# Antibody variants against the small subunit of N,N-dimethylformamidase

The binder covered a surface of the Burkholderiales N,N-dimethylformamidase small subunit where one face of a helix met strands and their adjoining loops. Hydrophobic side chains lay there alongside polar and charged ones. All structures and changes in binding were computed, and none was measured in the laboratory.

Target sequence: MYEIQPEDAELLKHFRTTTTKNRPLKLNRLLNRLRMEPMAGKQVIVCTKPYSEYAIGRLGEGRGDPVELAPQRYAKLADAQWALLKIRWAIHSPYPWPSDLD

Starting antibody Fv: VH: QVQLQQSGPRLVRPSQTLSLTCAISGDSDKSKVYDDSWIRQSPSRGLEWLGRTRYIVVLFNDYAVSVKSRITVNPDTSRNQFTLQLNSVTPEDTALYYCARGGYVGRRYSGPFAYWGQGTLVTVSS VL: QSALTQPASVSGSPGQSITISCTGTSSDVIDFKYLSWYQQHPDKAPKVLLYEVSKRPSGVSSRFSGSKSGNTASLTISGLQAEDQADYHCSSQETPQRLVFGGGTKLTVL

Modelled complex:
Amino acid sequence: MYEIQPEDAELLKHFRTTTTKNRPLKLNRLLNRLRMEPMAGKQVIVCTKPYSEYAIGRLGEGRGDPVELAPQRYAKLADAQWALLKIRWAIHSPYPWPSDLD
Amino acid sequence: QVQLQQSGPRLVRPSQTLSLTCAISGDSDKSKVYDDSWIRQSPSRGLEWLGRTRYIVVLFNDYAVSVKSRITVNPDTSRNQFTLQLNSVTPEDTALYYCARGGYVGRRYSGPFAYWGQGTLVTVSS
Amino acid sequence: QSALTQPASVSGSPGQSITISCTGTSSDVIDFKYLSWYQQHPDKAPKVLLYEVSKRPSGVSSRFSGSKSGNTASLTISGLQAEDQADYHCSSQETPQRLVFGGGTKLTVL
């Protein structure tokens, strides 16, 4: 399993300016590592209104359990994706979120 | 250093809502994720973790199965506090209630509870 | 009923070593990697003795040690002293989202 390095924080700035088809290999490796966790409690984006409202949720502990939604809502998918990246960095990385990305 | 100070009533009647507040003072490291929990203790059940609130960009709350239908833990970041609400109490909810703060071990697992409130003995009785 | 079982009481004499066990009722759901031990004196809040099975916080005596085997974790107190007379609690993850405490063990010295 890839061990997150302090230098990986420099890769985060490219998240909003790249797409899945043009991301650097090192950023893709980091993003894959940040998604690595058990399905129980895994953070996901939930579309709460088609194309107009998104929330962060967590998968339940067993199959068929409902997804639990956090109270925050996002109008743009990109903003929800950014929030999810911040959450996963906070969970998986011992390093602080770079303040210059806000 | 971080300190936790509890407040709330010590006597609650059956069927009512038990409400407690935990005030957090001292400097918190904003780069860390905290487990802000309520834990109660009784002679028959020992220590019993009830639930927590956790803020990682968004708010996440988790509750023990035994109380999940009756409990709410709410943060109040403007006052640096978090609260317990336990609905529909019975005499079996009589216990010494603690708030506690723990860290996290890298991923999503709680670290130890390093900081505890002073405890509030709550009696549920007519 | 707790998913972690501890003996209700243990006793020992000053200078001896004693061990307190904490056993999971289902090894498939309890993640003992994150098991902690707490000491609680009368009328006081619990205090962390060990975390992650065997790690000691700063200020905790090396007389306190921890280990695990299978679904059982053990707290060992060597060189038992009168001040060690207290309640001892284990705690671990029941699931990634929920914690559980053991029932507690009352240690009597002498």

Binder residues carry H: for the heavy chain or L: for the light chain, and unprefixed residues belong to the target. Numbering is sequential along each chain.

## H:Phe60Tyr

The H:Phe60Tyr form of the binder was predicted to grip the target less tightly than the start. In CDR-H2, phenylalanine had rested against Arg58 and Ile87. Tyrosine kept Arg58 and hydrogen-bonded to Gln43 but left Ile87, so the polar gain may not have repaid the hydrophobic loss.

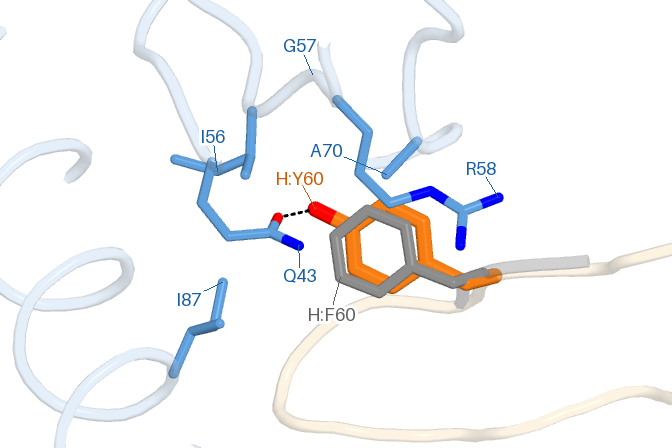
H:Phe60Tyr, with the old side chain gray, the new one orange, and target residues including Gln43, Arg58 and Ile87 blue. Dashes in these pictures mark polar contacts in a single prediction; the text goes by what most predictions agree on, which may be fewer bonds.

## H:Phe60Trp

The H:Phe60Trp mutation was expected to leave the binder better able to bind, and was carried forward. Tryptophan also traded Ile87 for a hydrogen bond to Gln43, but lay across Gln43, Gly57, Arg58, Glu68, Leu69 and Ala70. The broader reach of its indole ring probably distinguished it from tyrosine.

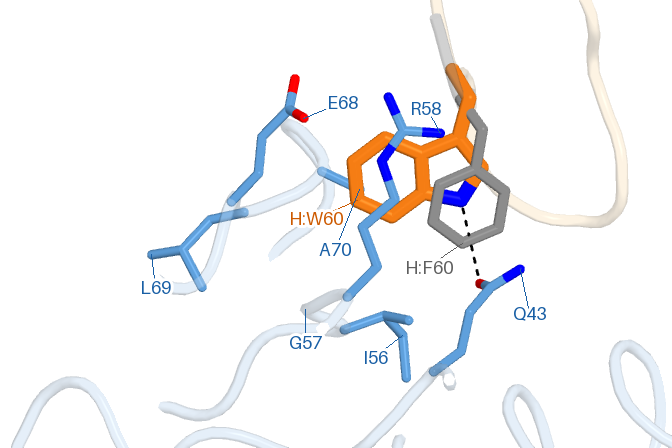
H:Phe60Trp beside Gln43, Gly57, Arg58, Glu68, Leu69 and Ala70.

## H:Tyr55Arg/H:Trp60Tyr/H:Arg107Leu

The H:Tyr55Arg/H:Trp60Tyr/H:Arg107Leu change seemed to hurt predicted binding badly. It replaced the indole, a tyrosine that grazed Gln72, and a CDR-H3 arginine whose backbone bonded to that of Ile91. This candidate could not be placed reliably on the target, and no single mutation could be blamed.

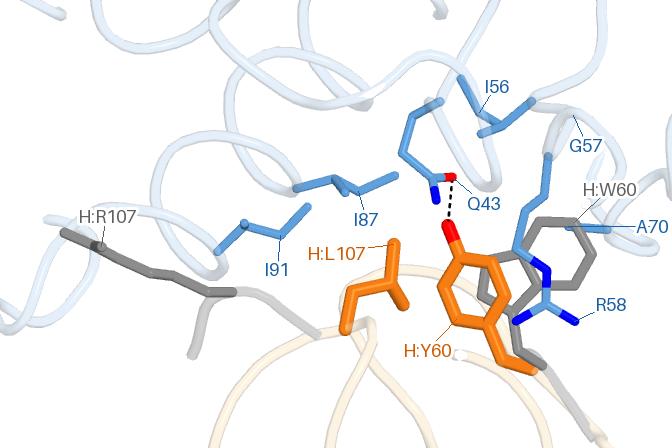
H:Trp60Tyr and H:Arg107Leu, shown with Gln43, Arg58, Ile87 and Ile91.

## H:Trp60Ile

The H:Trp60Ile form was modelled as gripping far less tightly than the best design so far. Isoleucine only brushed Gln43, Arg58 and Ile87, and neighbouring H:Leu59 lost its contact with Pro71. Hydrophobicity alone apparently could not replace a broad ring able to donate a hydrogen bond.

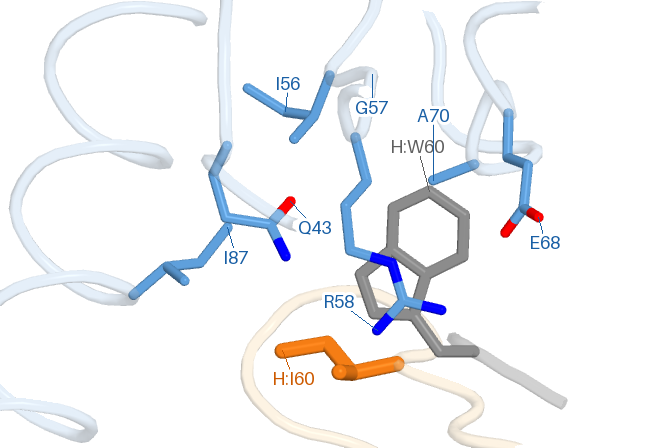
H:Trp60Ile with Gln43, Arg58 and Ile87.

## H:Trp60Gln

H:Trp60Gln was predicted to leave the antibody less able to bind. Glutamine preserved the hydrogen bond to Gln43 but packed only against Arg58, again suggesting that the bond needed the indole's wider contact surface. Tryptophan stayed.

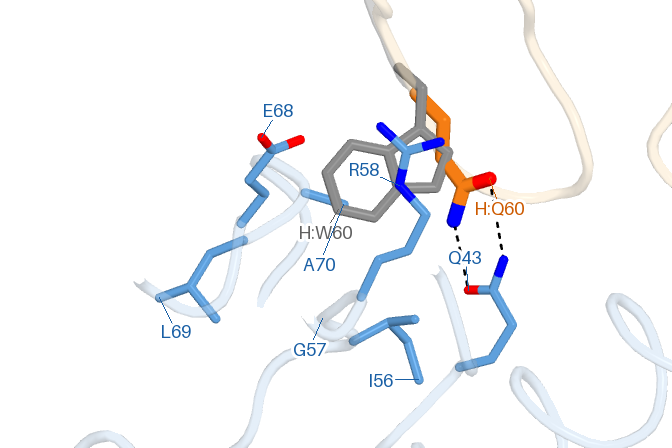
H:Trp60Gln with Gln43, Arg58, Glu68 and Ala70.

## H:Ile56Val/L:Pro96Ser/L:Leu99Arg

The H:Ile56Val/L:Pro96Ser/L:Leu99Arg change appeared to help computed binding, and all three mutations were kept. H:Val56 skimmed Ile87 and Ala90, as isoleucine had. In CDR-L3, L:Ser96 gained a marginal contact with Glu61, while L:Arg99, like the leucine before it, had no lasting target partner. These contacts did not explain the gain, and no mutation was tested alone.

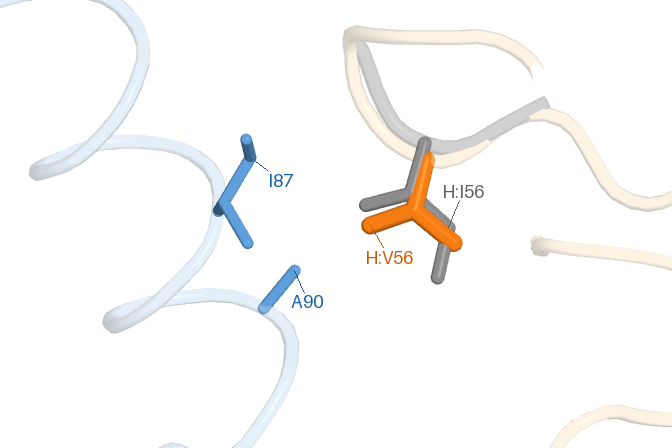
H:Ile56Val near Ile87 and Ala90.

## H:Tyr55Asp

The H:Tyr55Asp form was expected to hold the target much less tightly. Tyrosine had only grazed Gln72, yet with aspartate, which made no stable target contact, H:Leu59 lost its backbone hydrogen bond to Gln72 and H:Arg108 lost its hold on Gly41. The ring may have supported the conformation of the binding loops.

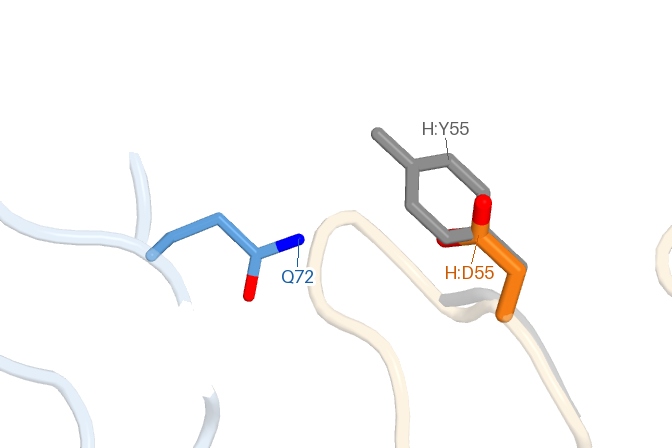
H:Tyr55Asp near Gln72.

## H:Arg108Tyr

H:Arg108Tyr was predicted to make the antibody better able to bind, and joined the best design so far. The CDR-H3 arginine had hydrogen-bonded to the backbones of Ala40 and Gly41, whereas tyrosine made no persistent target contact.

The benefit was probably indirect. H:Tyr109 now bonded to Gln43 and lay against Ile91, and H:Arg107 reached Pro94. These gains apparently outweighed the backbone hydrogen bonds lost between H:Asn61 and Arg58 and between H:Arg107 and Ile91.

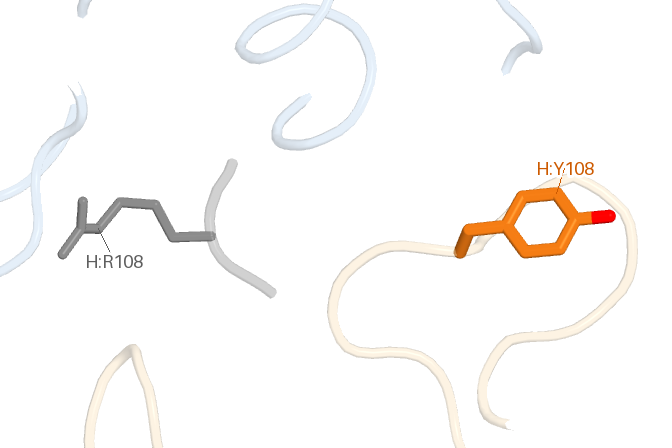
H:Arg108Tyr, with the old binder laid onto the new pose and no target residue close enough to draw.

## L:Gln97Phe

The L:Gln97Phe change seemed to hurt modelled binding. Glutamine had leaned on Arg58, and phenylalanine added Gly41, Gly60 and Glu61. Although H:Asn61 regained its bond to Arg58, the heavy chain lost the H:Leu59 bond to Gln72, the H:Tyr109 bond to Gln43 and the Pro94 contact. Accommodating the ring may have disturbed the wider fit.

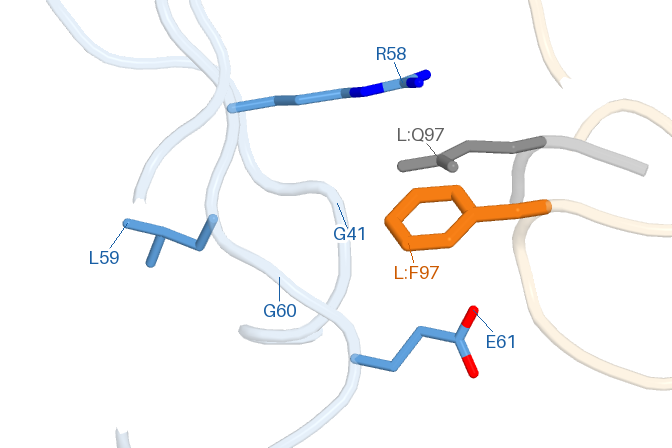
L:Gln97Phe with Gly41, Arg58, Gly60 and Glu61.

## H:Leu59Ser/L:Ser96Lys/L:Arg98Tyr

The H:Leu59Ser/L:Ser96Lys/L:Arg98Tyr candidate was computed to grip less tightly. H:Ser59 retained leucine's contacts and added a hydrogen bond to Gln72, while L:Lys96 remained peripheral. However, L:Tyr98 gave up arginine's salt bridge to Glu61, and L:Thr95 lost its hydrogen bond to the same residue. Releasing this acidic residue was a plausible cause, though not one tested separately.

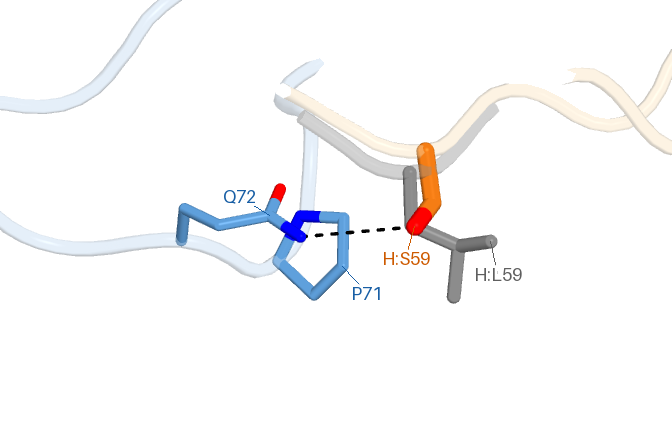
H:Leu59Ser beside Pro71 and Gln72.

## H:Val58Ile

H:Val58Ile was expected to leave the binder less able to bind. Both side chains nestled among Ile56, Ala70, Gln72 and Ile87. With isoleucine, H:Asn61 recovered its bond to Arg58, but H:Leu59 lost its hold on Pro71 and Gln72. The extra carbon may have displaced the loop from an already filled site.

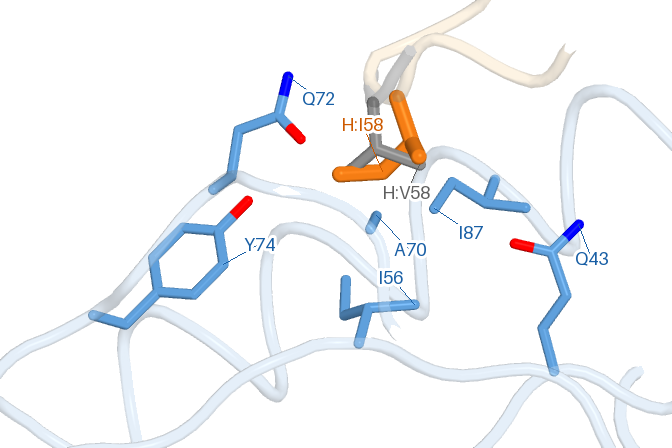
H:Val58Ile among Ile56, Ala70, Gln72 and Ile87.

## L:Ser96Asn

The L:Ser96Asn change seemed to do essentially nothing to predicted binding, and serine was retained. Asparagine replaced glancing contacts with Ala40, Gly41 and Glu61 by a hydrogen bond to the Ala40 backbone. That bond perhaps only repaid the cost of displacing water.

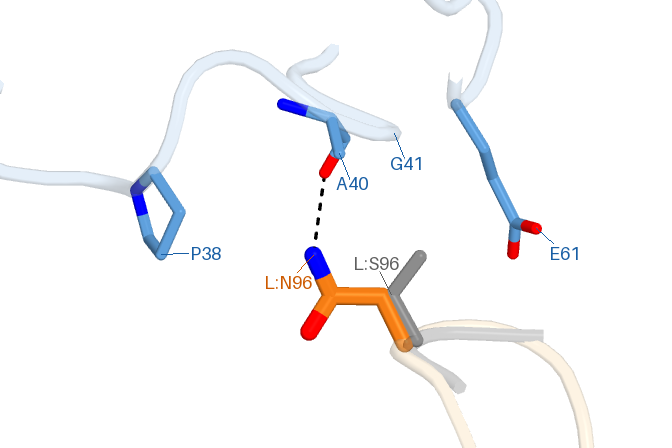
L:Ser96Asn with Pro38, Ala40, Gly41 and Glu61.

## H:Tyr109Asn

The H:Tyr109Asn form was predicted to grip about as tightly, and was not adopted. Tyrosine had bonded to Gln43 and covered Ala90 and Ile91, whereas asparagine scarcely reached Ile91. The contacts did not explain this tolerance, which cautioned against crediting H:Tyr109 for the earlier gain from H:Arg108Tyr.

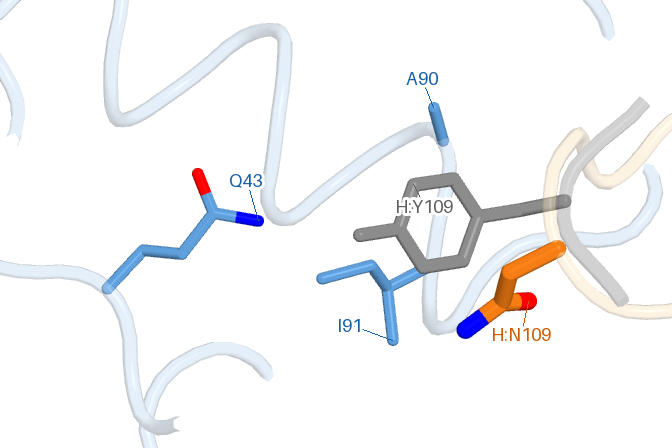
H:Tyr109Asn with Gln43, Ala90 and Ile91.

## H:Leu59His/H:Asn61Met/L:Thr95Tyr

The H:Leu59His/H:Asn61Met/L:Thr95Tyr change appeared to hurt computed binding severely. H:Met61 made a backbone hydrogen bond to Arg58, but H:His59 kept only faint contact with Ala70, Pro71 and Gln72, and L:Tyr95 lost threonine's hold on Glu61. CDR-H3 also lost contacts with Gln43, Ile91 and Pro94. The losses spanned three loops and could not be assigned to one mutation.

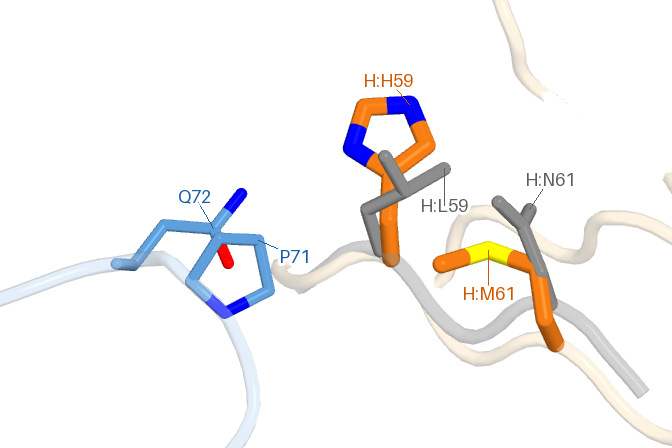
H:Leu59His and H:Asn61Met, shown with Pro71 and Gln72.

## H:Tyr55Val

H:Tyr55Val was modelled as leaving the antibody less able to bind. The light contact with Gln72 disappeared, and CDR-H3 exchanged its Gln43 bond and its packing against Ile91 and Pro94 for hydrogen bonds to Glu37 and the Ile91 backbone. H:Asn61 also bonded to Arg58 again. As with aspartate, these distant changes suggested a structural role for tyrosine.

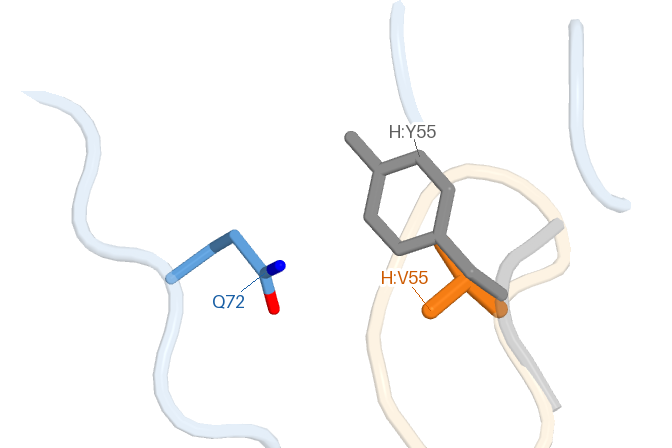
H:Tyr55Val near Gln72.

## H:Ile56Val/H:Phe60Trp/H:Arg108Tyr/L:Pro96Ser/L:Leu99Arg

The best design overall combined these five mutations and was predicted to bind far better than the start, with a confidently modelled interface.

Final sequence: VH: QVQLQQSGPRLVRPSQTLSLTCAISGDSDKSKVYDDSWIRQSPSRGLEWLGRTRYVVVLWNDYAVSVKSRITVNPDTSRNQFTLQLNSVTPEDTALYYCARGGYVGRYYSGPFAYWGQGTLVTVSS VL: QSALTQPASVSGSPGQSITISCTGTSSDVIDFKYLSWYQQHPDKAPKVLLYEVSKRPSGVSSRFSGSKSGNTASLTISGLQAEDQADYHCSSQETSQRRVFGGGTKLTVL

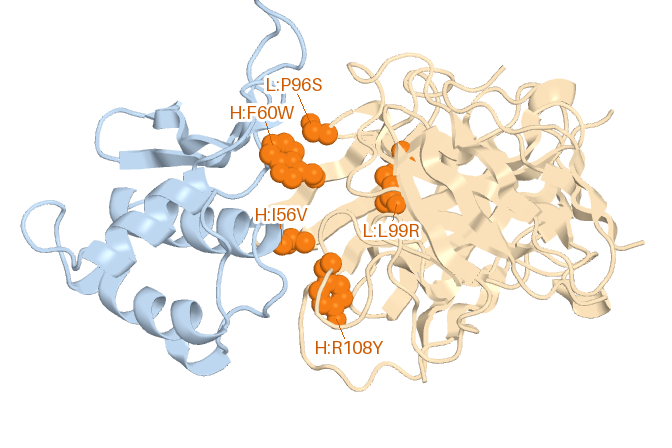
The whole final complex, with the target pale blue, the binder pale orange, and side chains differing from the start as orange spheres.

The predictions favoured an interface centred on CDR-H2. H:Trp60 supplied a broad ring together with a hydrogen bond to Gln43, and every smaller replacement fared worse. Compact, hydrophobic H:Val58 suited the site between Ile56 and Ile87. H:Leu59 held Pro71 and bonded to Gln72 through the backbone, while H:Val57, never varied, covered the helix at Ala83, Lys86 and Ile87.

Around this core, the favoured design paired acidic H:Asp62, also unvaried, with Arg58, and offered Glu61 both basic L:Arg98 and small, polar L:Thr95. Tyrosine was preferred at H:55 and, over arginine, at H:108 despite little direct contact, whereas H:109 and L:96 tolerated asparagine. The predictions argued against removing the H:Tyr55 ring, adding bulk at H:58 or L:97, and gaining local contacts at the expense of those with Gln72 or Glu61.